# Side-chain replacements in a minibinder against a DUF2493 protein

An arginine projected from a helix at the binding site, placing a positive charge among exposed phenylalanines and prolines. It belonged to the target, a DUF2493 domain-containing protein from Alphaproteobacteria, possibly represented here by a single domain.

Target sequence: MTDNQTGSAGVTVGNGCVAFRLLVCGGRAYSDERAMAWELSRWAMRHDGLEIITGYDPDNVRFQGADQLAHEWALAHGIPAFPFPAPWRLKGNYAGPFRNQRMLDFGKPHGVVAFPGGRGTADMCTRAEKAGIKPIRIPTPPEAV

Starting 79-residue minibinder: MPKSDRTYYEIHLDFFLHFARKLLRKLKELGASEEDKRKAAELAELTARYLERLARGEKIDSTEVEDKYQKVYKELFGQ

Here is the predicted structure of the unmutated complex.
Amino acid sequence: MTDNQTGSAGVTVGNGCVAFRLLVCGGRAYSDERAMAWELSRWAMRHDGLEIITGYDPDNVRFQGADQLAHEWALAHGIPAFPFPAPWRLKGNYAGPFRNQRMLDFGKPHGVVAFPGGRGTADMCTRAEKAGIKPIRIPTPPEAV
Amino acid sequence: MPKSDRTYYEIHLDFFLHFARKLLRKLKELGASEEDKRKAAELAELTARYLERLARGEKIDSTEVEDKYQKVYKELFGQ
Repeated sequence: MTDNQTGSAGVTVGNGCVAFRLLVCGGRAYSDERAMAWELSRWAMRHDGLEIITGYDPDNVRFQGADQLAHEWALAHGIPAFPFPAPWRLKGNYAGPFRNQRMLDFGKPHGVVAFPGGRGTADMCTRAEKAGIKPIRIPTPPEAV
Repeated sequence: MPKSDRTYYEIHLDFFLHFARKLLRKLKELGASEEDKRKAAELAELTARYLERLARGEKIDSTEVEDKYQKVYKELFGQ
């Protein structure tokens, strides 16, 4: 993820050119709607052109944790949300990591926020760091432990 | 999970079309060159054609749209 640092010489590529795209990830059991709403509202206040990128699968009826909470928050607030569902039929057990990389390669996010999660969230954060985007990690509440 | 078998490609085409249209709109606002505006417009047109093929029931591979997206992005943002 070196292009943001070098792309500022011509067309503005940050907040003003097309959109500020925020990748949101977190655990499949993450259910704290208030924490999600507070965090994402802070991003919306900072960026007039906020758009959300998640791993949400709109065709999956099971609760999807942080991905679903972020996607639903965006819809409720009129903020564009773009799901990147994992292609389980095509990739099987590797679909999650494959999808995480595609979120970076095609979503081109300007920021990453990671809510508490497991190995899938850790994989997303590692990939974001390799792409030059340091994830902002939301801590687990102390009383939840 | 049986509610729908939305194709992987359909969801991604929606994102690419949204991006291309928003990019073209922003380039017009910024007074960008005709060549740069054409690049965004061509991506939008290509993506829309793939969506139309899906609507007609054709099986498609999004690779051409993905390659065009990356090329346009690199040309406009990767300098």

All structures and outcomes were computed, and nothing was measured in a laboratory. Each round was built on and compared with the incumbent, the best design so far. Replacements always refer to the binder.

## Contacts with the target's arginine

In round 1, E66V produced much weaker predicted binding. Binder Glu66, on helix 3, had formed a salt bridge with target Arg102 and rested against Phe106. Valine cannot pair with a charge, which may explain why no reliable complex emerged.

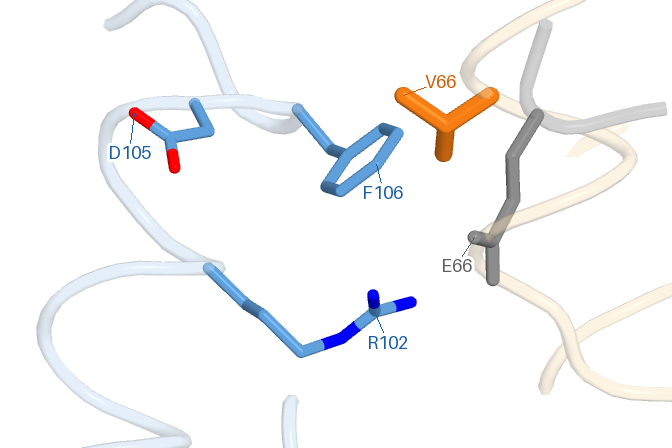
E66V overlaid on the earlier pose near target Arg102 and Phe106, with the old side chain gray, the new one orange and target residues blue. Throughout, dashed lines are the polar contacts of just the one model drawn; the text follows the consensus of the predictions, so the two can differ.

Introducing Y8D and F19N in round 2 was predicted to lower binding sharply, leaving the pose uncertain. On binder helix 1, Tyr8 had lain against target Pro87 and hydrogen-bonded to Arg102, while Phe19 only grazed target Arg21. Both aromatic rings were lost together, so neither could be singled out.

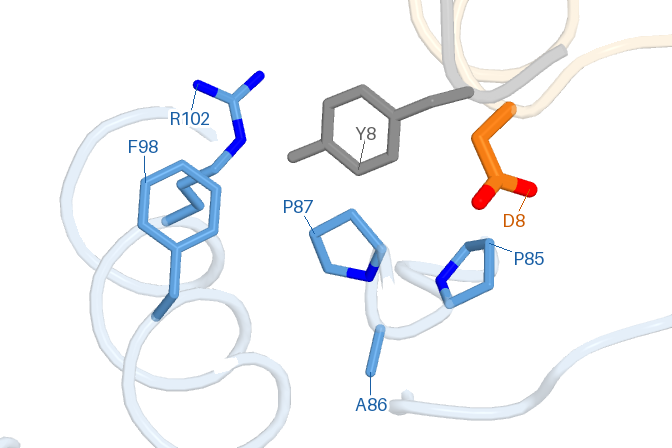
Y8D overlaid on the earlier pose near target Pro87 and Arg102.

## Along helix 1

The I11R variant of round 3 probably bound far worse. Binder Ile11 had nestled against target Pro58, Pro83 and Pro85, whereas the arginine met target Gly49 and Glu51 in a different pose. The proline patch seemed unsuited to a long, charged side chain.

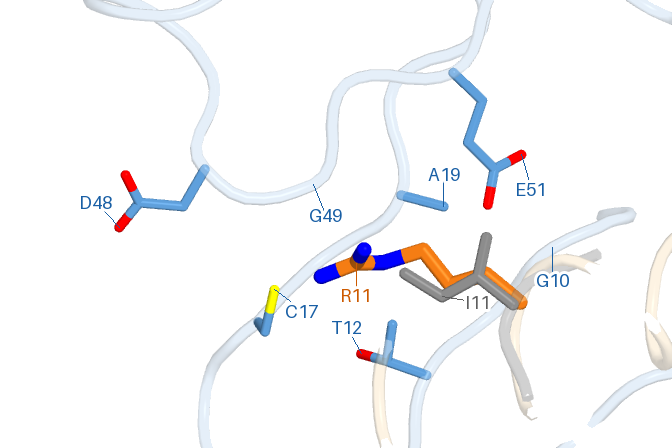
I11R near target Gly49 and Glu51, with the old binder overlaid on the new pose.

The computed change in binding for F19K, in round 4, was a large decrease, with no dependable pose. Binder Phe19's marginal contact did not explain this, although lysine might have been repelled by target Arg21.

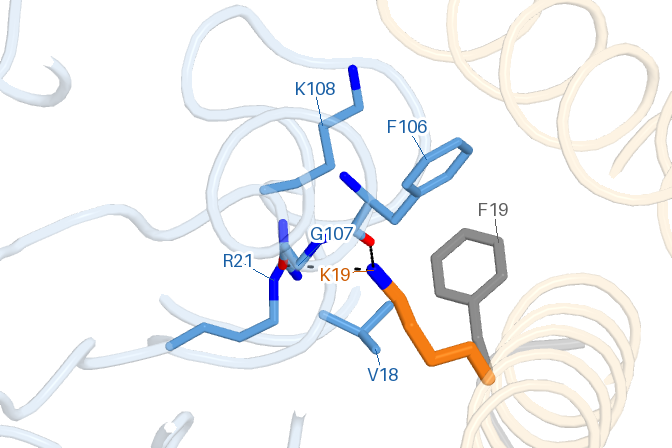
F19K near target Arg21 and Lys108.

After I11V, F15Y, K26E and E66L in round 5, the predicted affinity was much lower and the placement unresolved. Besides shortening binder Ile11, the set removed the acid facing target Arg102 and reversed the charge of binder Lys26, which had touched target Cys17. It also added a hydroxyl to binder Phe15, which had sat among target Phe82, Phe84, Phe106 and Gly107. The effects could not be separated.

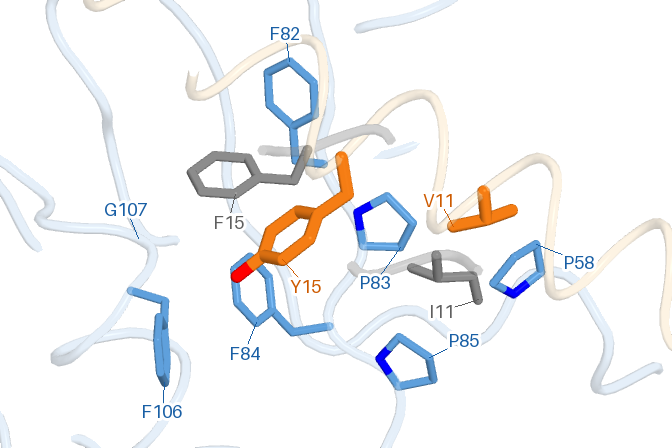
F15Y and I11V overlaid on the earlier pose near target Phe82, Pro83, Phe84 and Pro85.

Round 6 made two replacements, H18Y and E66Y, and the modelled outcome was a steep decline. Binder His18 had hydrogen-bonded to target Glu51 and leaned on Phe82. The bulkier tyrosine may have fitted poorly there, but the salt bridge partner for Arg102 was also gone, and no credible pose was available to inspect.

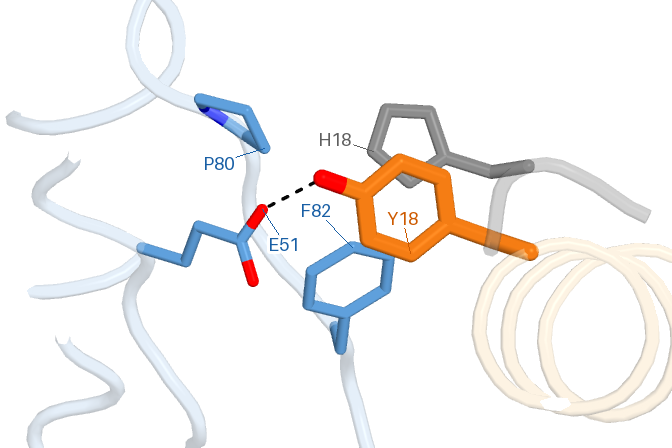
H18Y near target Glu51 and Phe82.

What F19I produced in round 7 was far weaker predicted binding, without a settled pose. Isoleucine is nonpolar, so added charge could not account for both single replacements here. Binder Phe19 may have supported the fold or neighbouring side chains more than it contacted the target.

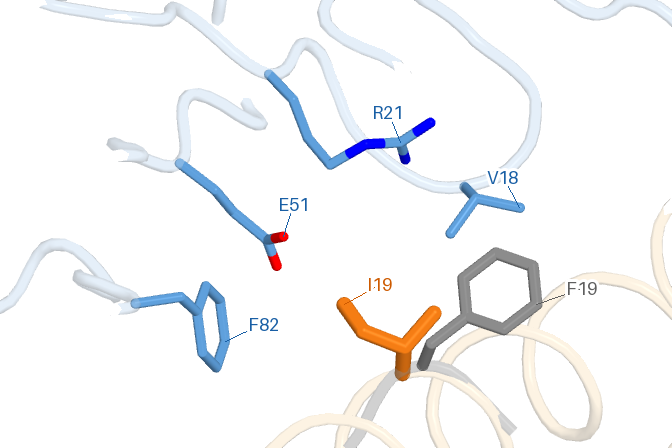
F19I overlaid on the earlier pose near target Val18 and Arg21.

Introducing I11V alone in round 8 was predicted to raise binding, and this variant became the incumbent. Valine kept target Pro83 and Pro85 but no longer reached Pro58, which binder Thr7 now touched. The backbone of binder Ser4 gained a hydrogen bond to target Asp59, and binder Phe15 reached target Arg21. The smaller side chain perhaps let helix 1 settle more favorably.

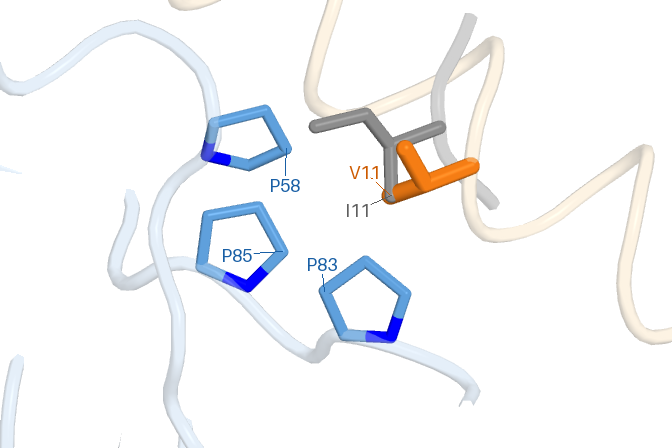
I11V beside target Pro58, Pro83 and Pro85.

## Across helices 1 and 3

The round 9 variant, carrying V11I, F15M, K26P and E66P, probably bound much worse and had no trustworthy pose. It restored the larger residue at the proline patch, removed the ring beside target Phe82 and lost the acid facing Arg102. Prolines within two binder helices could also have disturbed the fold.

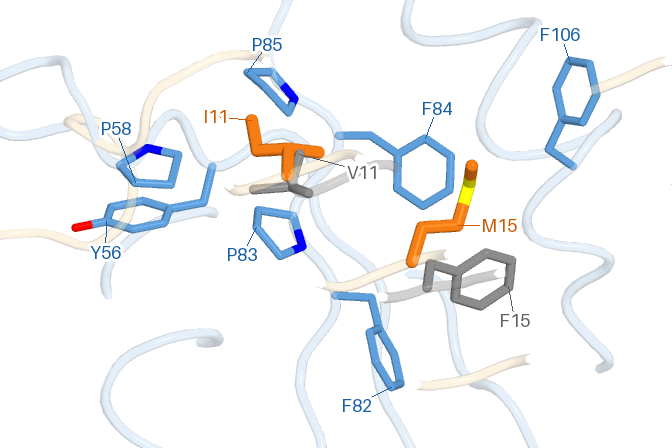
F15M and V11I overlaid on the earlier pose near target Phe82, Pro83 and Pro85.

For Y8F, F15L, E35P and Y73A in round 10, the computed change in binding was a large decrease, and placement was uncertain. The binder lost the Tyr8 hydroxyl, a likely partner for target Arg102, along with the Phe15 ring and the Tyr73 ring that had lain against target Lys108. Binder Glu35, on helix 2, had made no lasting contact. No individual cause was isolated.

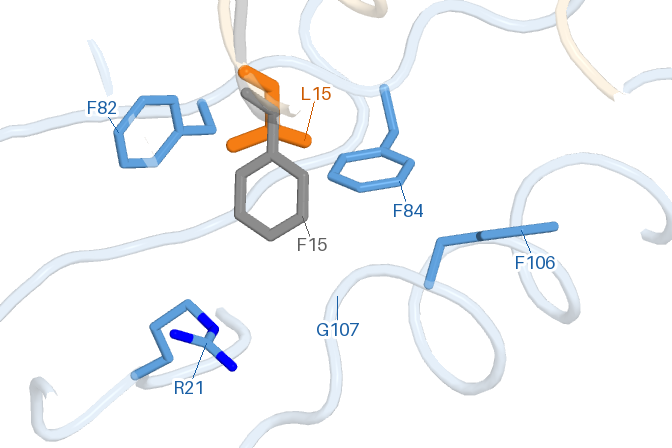
F15L overlaid on the earlier pose near target Phe82, Phe84 and Phe106.

After S33N and Y73F in round 11, the predicted affinity was far lower, with no convincing complex. Binder Ser33 lay in a loop with no persistent target contact, and phenylalanine preserved the ring that had met target Lys108. The known contacts did not explain so large a loss.

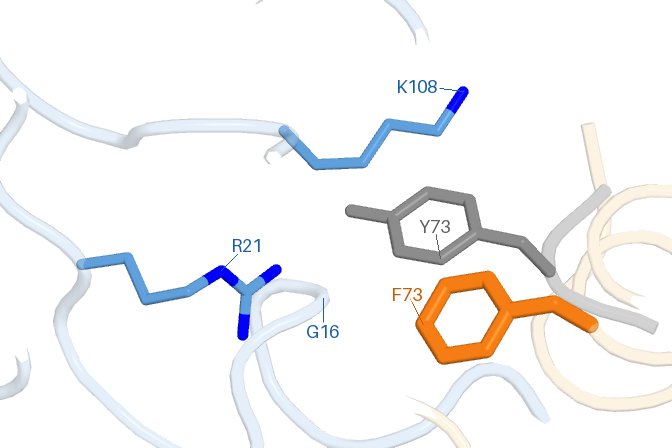
Y73F overlaid on the earlier pose near target Arg21 and Lys108.

## The surface around Arg102 and Phe106

Round 12 combined S33P and E66D, and the modelled outcome was an improvement, so both were carried forward. Binder Asp66 retained the salt bridge to target Arg102 and the contact with Phe106, while Pro33 stayed off the interface. Elsewhere, binder Ser4 and Tyr8 lost their hydrogen bonds to target Asp59 and Arg102, and binder Phe15 left target Phe106. The contacts therefore did not explain the gain, though a shorter acid or a stiffer loop could have reduced flexibility.

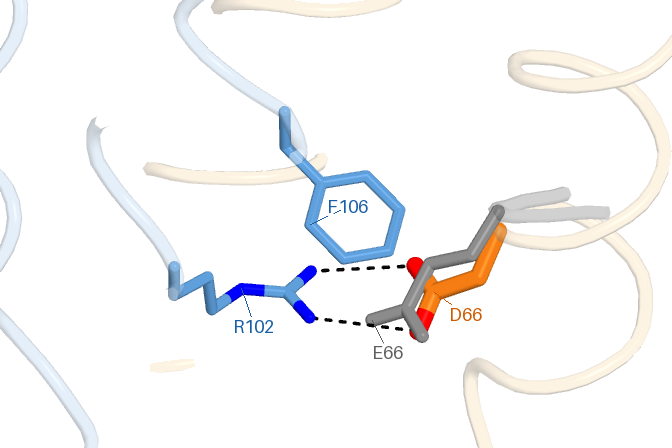
E66D beside target Arg102 and Phe106.

In round 13, D66A produced much weaker predicted binding. Alanine still touched target Phe106, and binder Phe15 regained that contact, but the salt bridge to Arg102 vanished. Binder Tyr73 also lost a hydrogen bond to target Asn15, and binder Phe77 left target Val13. Together with E66V, this suggested that the position needed negative charge.

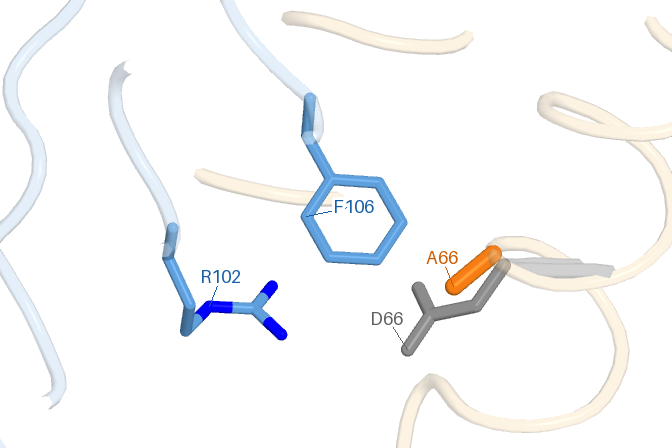
D66A beside target Arg102 and Phe106.

Introducing F15N and D66W in round 14 was predicted to reduce binding greatly, and no pose was well supported. A small polar amide replaced the ring that had contacted target Arg21, Phe82 and Gly107, and a bulky neutral ring replaced the acid facing Arg102. Either could have been responsible.

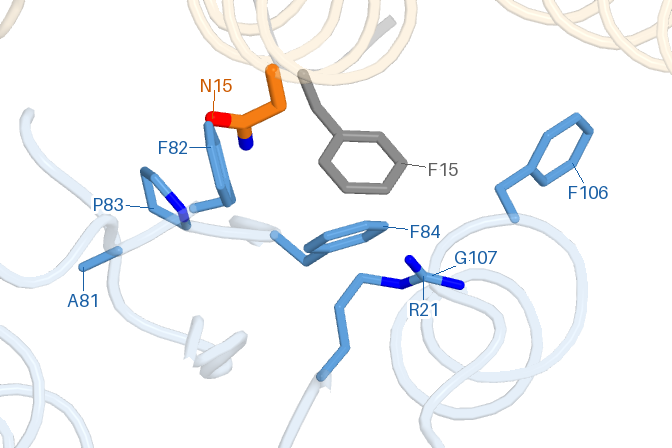
F15N overlaid on the earlier pose near target Arg21, Phe82 and Gly107.

## The centre and ends of the interface

The variant with S4K, H12F, Q70E and L76F, in round 15, probably bound far worse and could not be placed reliably. Binder His12 had touched target Phe84 and hydrogen-bonded to Arg102, a bond phenylalanine cannot make. Binder Gln70 had hydrogen-bonded to target Lys108 and the Asp105 backbone, and glutamate there may have been repelled by the Asp105 side chain. Binder Ser4 and Leu76 had made only glancing contacts. Their separate contributions were unknown.

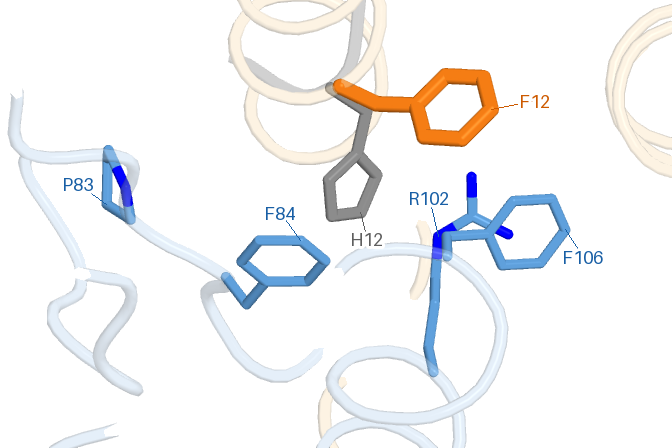
H12F overlaid on the earlier pose near target Phe84 and Arg102.

For V11A, H12N, Q70L and L76F in round 16, the computed change in binding was an increase, giving a new incumbent. Binder Ala11 kept target Pro83 and Pro85, while Asn12 only brushed target Phe84 and Arg102. Leu70 gave up glutamine's hydrogen bonds but stayed on target Phe106, and Phe76 made firmer contact with target Val13 than leucine had.

Binder Tyr8 recovered its hydrogen bond to Arg102 and reached target Phe98, and binder Thr7 reached Pro85. A salt bridge from binder Asp5 to target Arg89 was lost, as was the contact of binder Phe77 with target Asn15. Better nonpolar fit may have outweighed the losses, but no replacement could be credited alone.

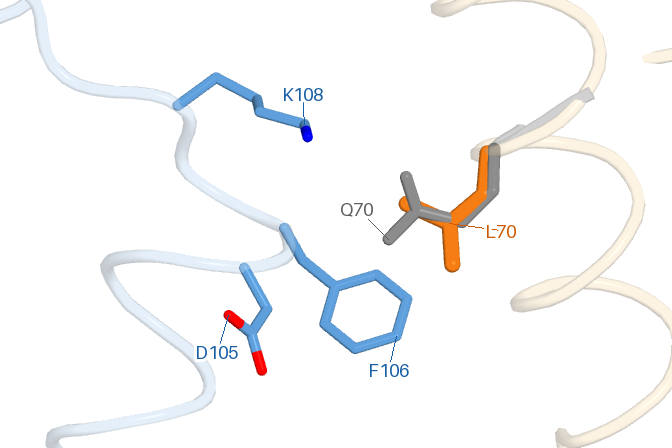
Q70L near target Asp105, Phe106 and Lys108.

After P2K, S4K, T7S and N12F in round 17, the predicted affinity was much lower and the pose indeterminate. Binder Pro2 had rested on target Arg89, which Ser4 skimmed, so lysines there risked repulsion. Binder Thr7 had hydrogen-bonded to target Asp59 and touched Pro58 and Pro85, and serine lacks its methyl group. Phenylalanine at binder position 12 may have crowded target Phe84 and Arg102. The causes remained entangled.

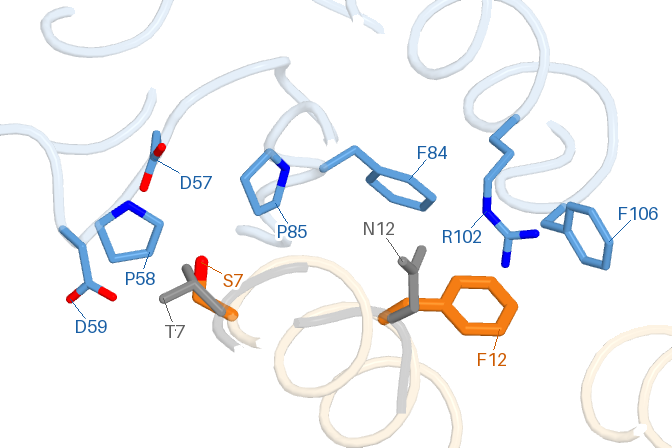
T7S and N12F overlaid on the earlier pose near target Pro58, Asp59, Phe84 and Arg102.

## What the predictions favored

The best design came from round 16 and differed from the start by I11A, H12N, S33P, E66D, Q70L and L76F. Its predicted binding was far better than the starting design's, and its interface was modelled with confidence.

Final sequence: MPKSDRTYYEANLDFFLHFARKLLRKLKELGAPEEDKRKAAELAELTARYLERLARGEKIDSTEVDDKYLKVYKEFFGQ

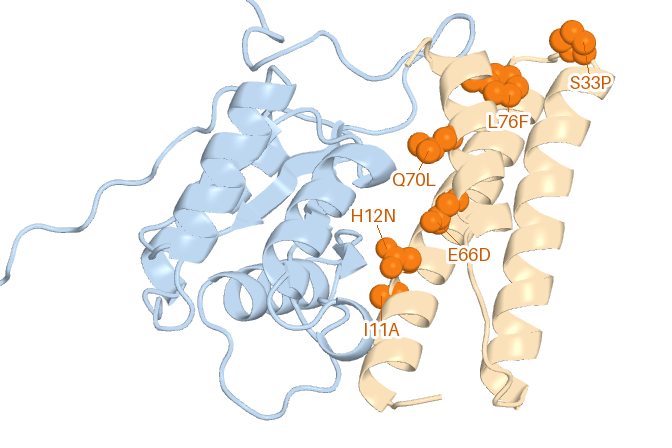
The final complex, with the target pale blue, the binder pale orange and side chains that differ from the start shown as orange spheres.

Single replacements most clearly favored an acid at binder position 66 opposite target Arg102, a small nonpolar residue at position 11 against Pro83 and Pro85, and retention of Phe19 despite its scant contact.

Support for the remaining positions came from modelled contacts and combined replacements. On helix 1, the predictions favored Thr7 beside target Asp59, Tyr8 against Pro87, Phe98 and Arg102, and Phe15 against Phe82 and Phe84, with His18 and Lys22 pairing with target Glu51. Binder Phe16, Tyr69 and Leu70 covered target Phe106, Tyr73 met Lys108, and Phe76 and Phe77 supplied nonpolar contact at Val13.

The predictions disfavored a neutral residue at binder position 66, arginine at 11, and lysine or isoleucine at 19. Replacing Phe15 or Tyr73, placing phenylalanine at 12, adding lysines near target Arg89 and putting proline within helices also accompanied large predicted losses, though only in combination with other changes.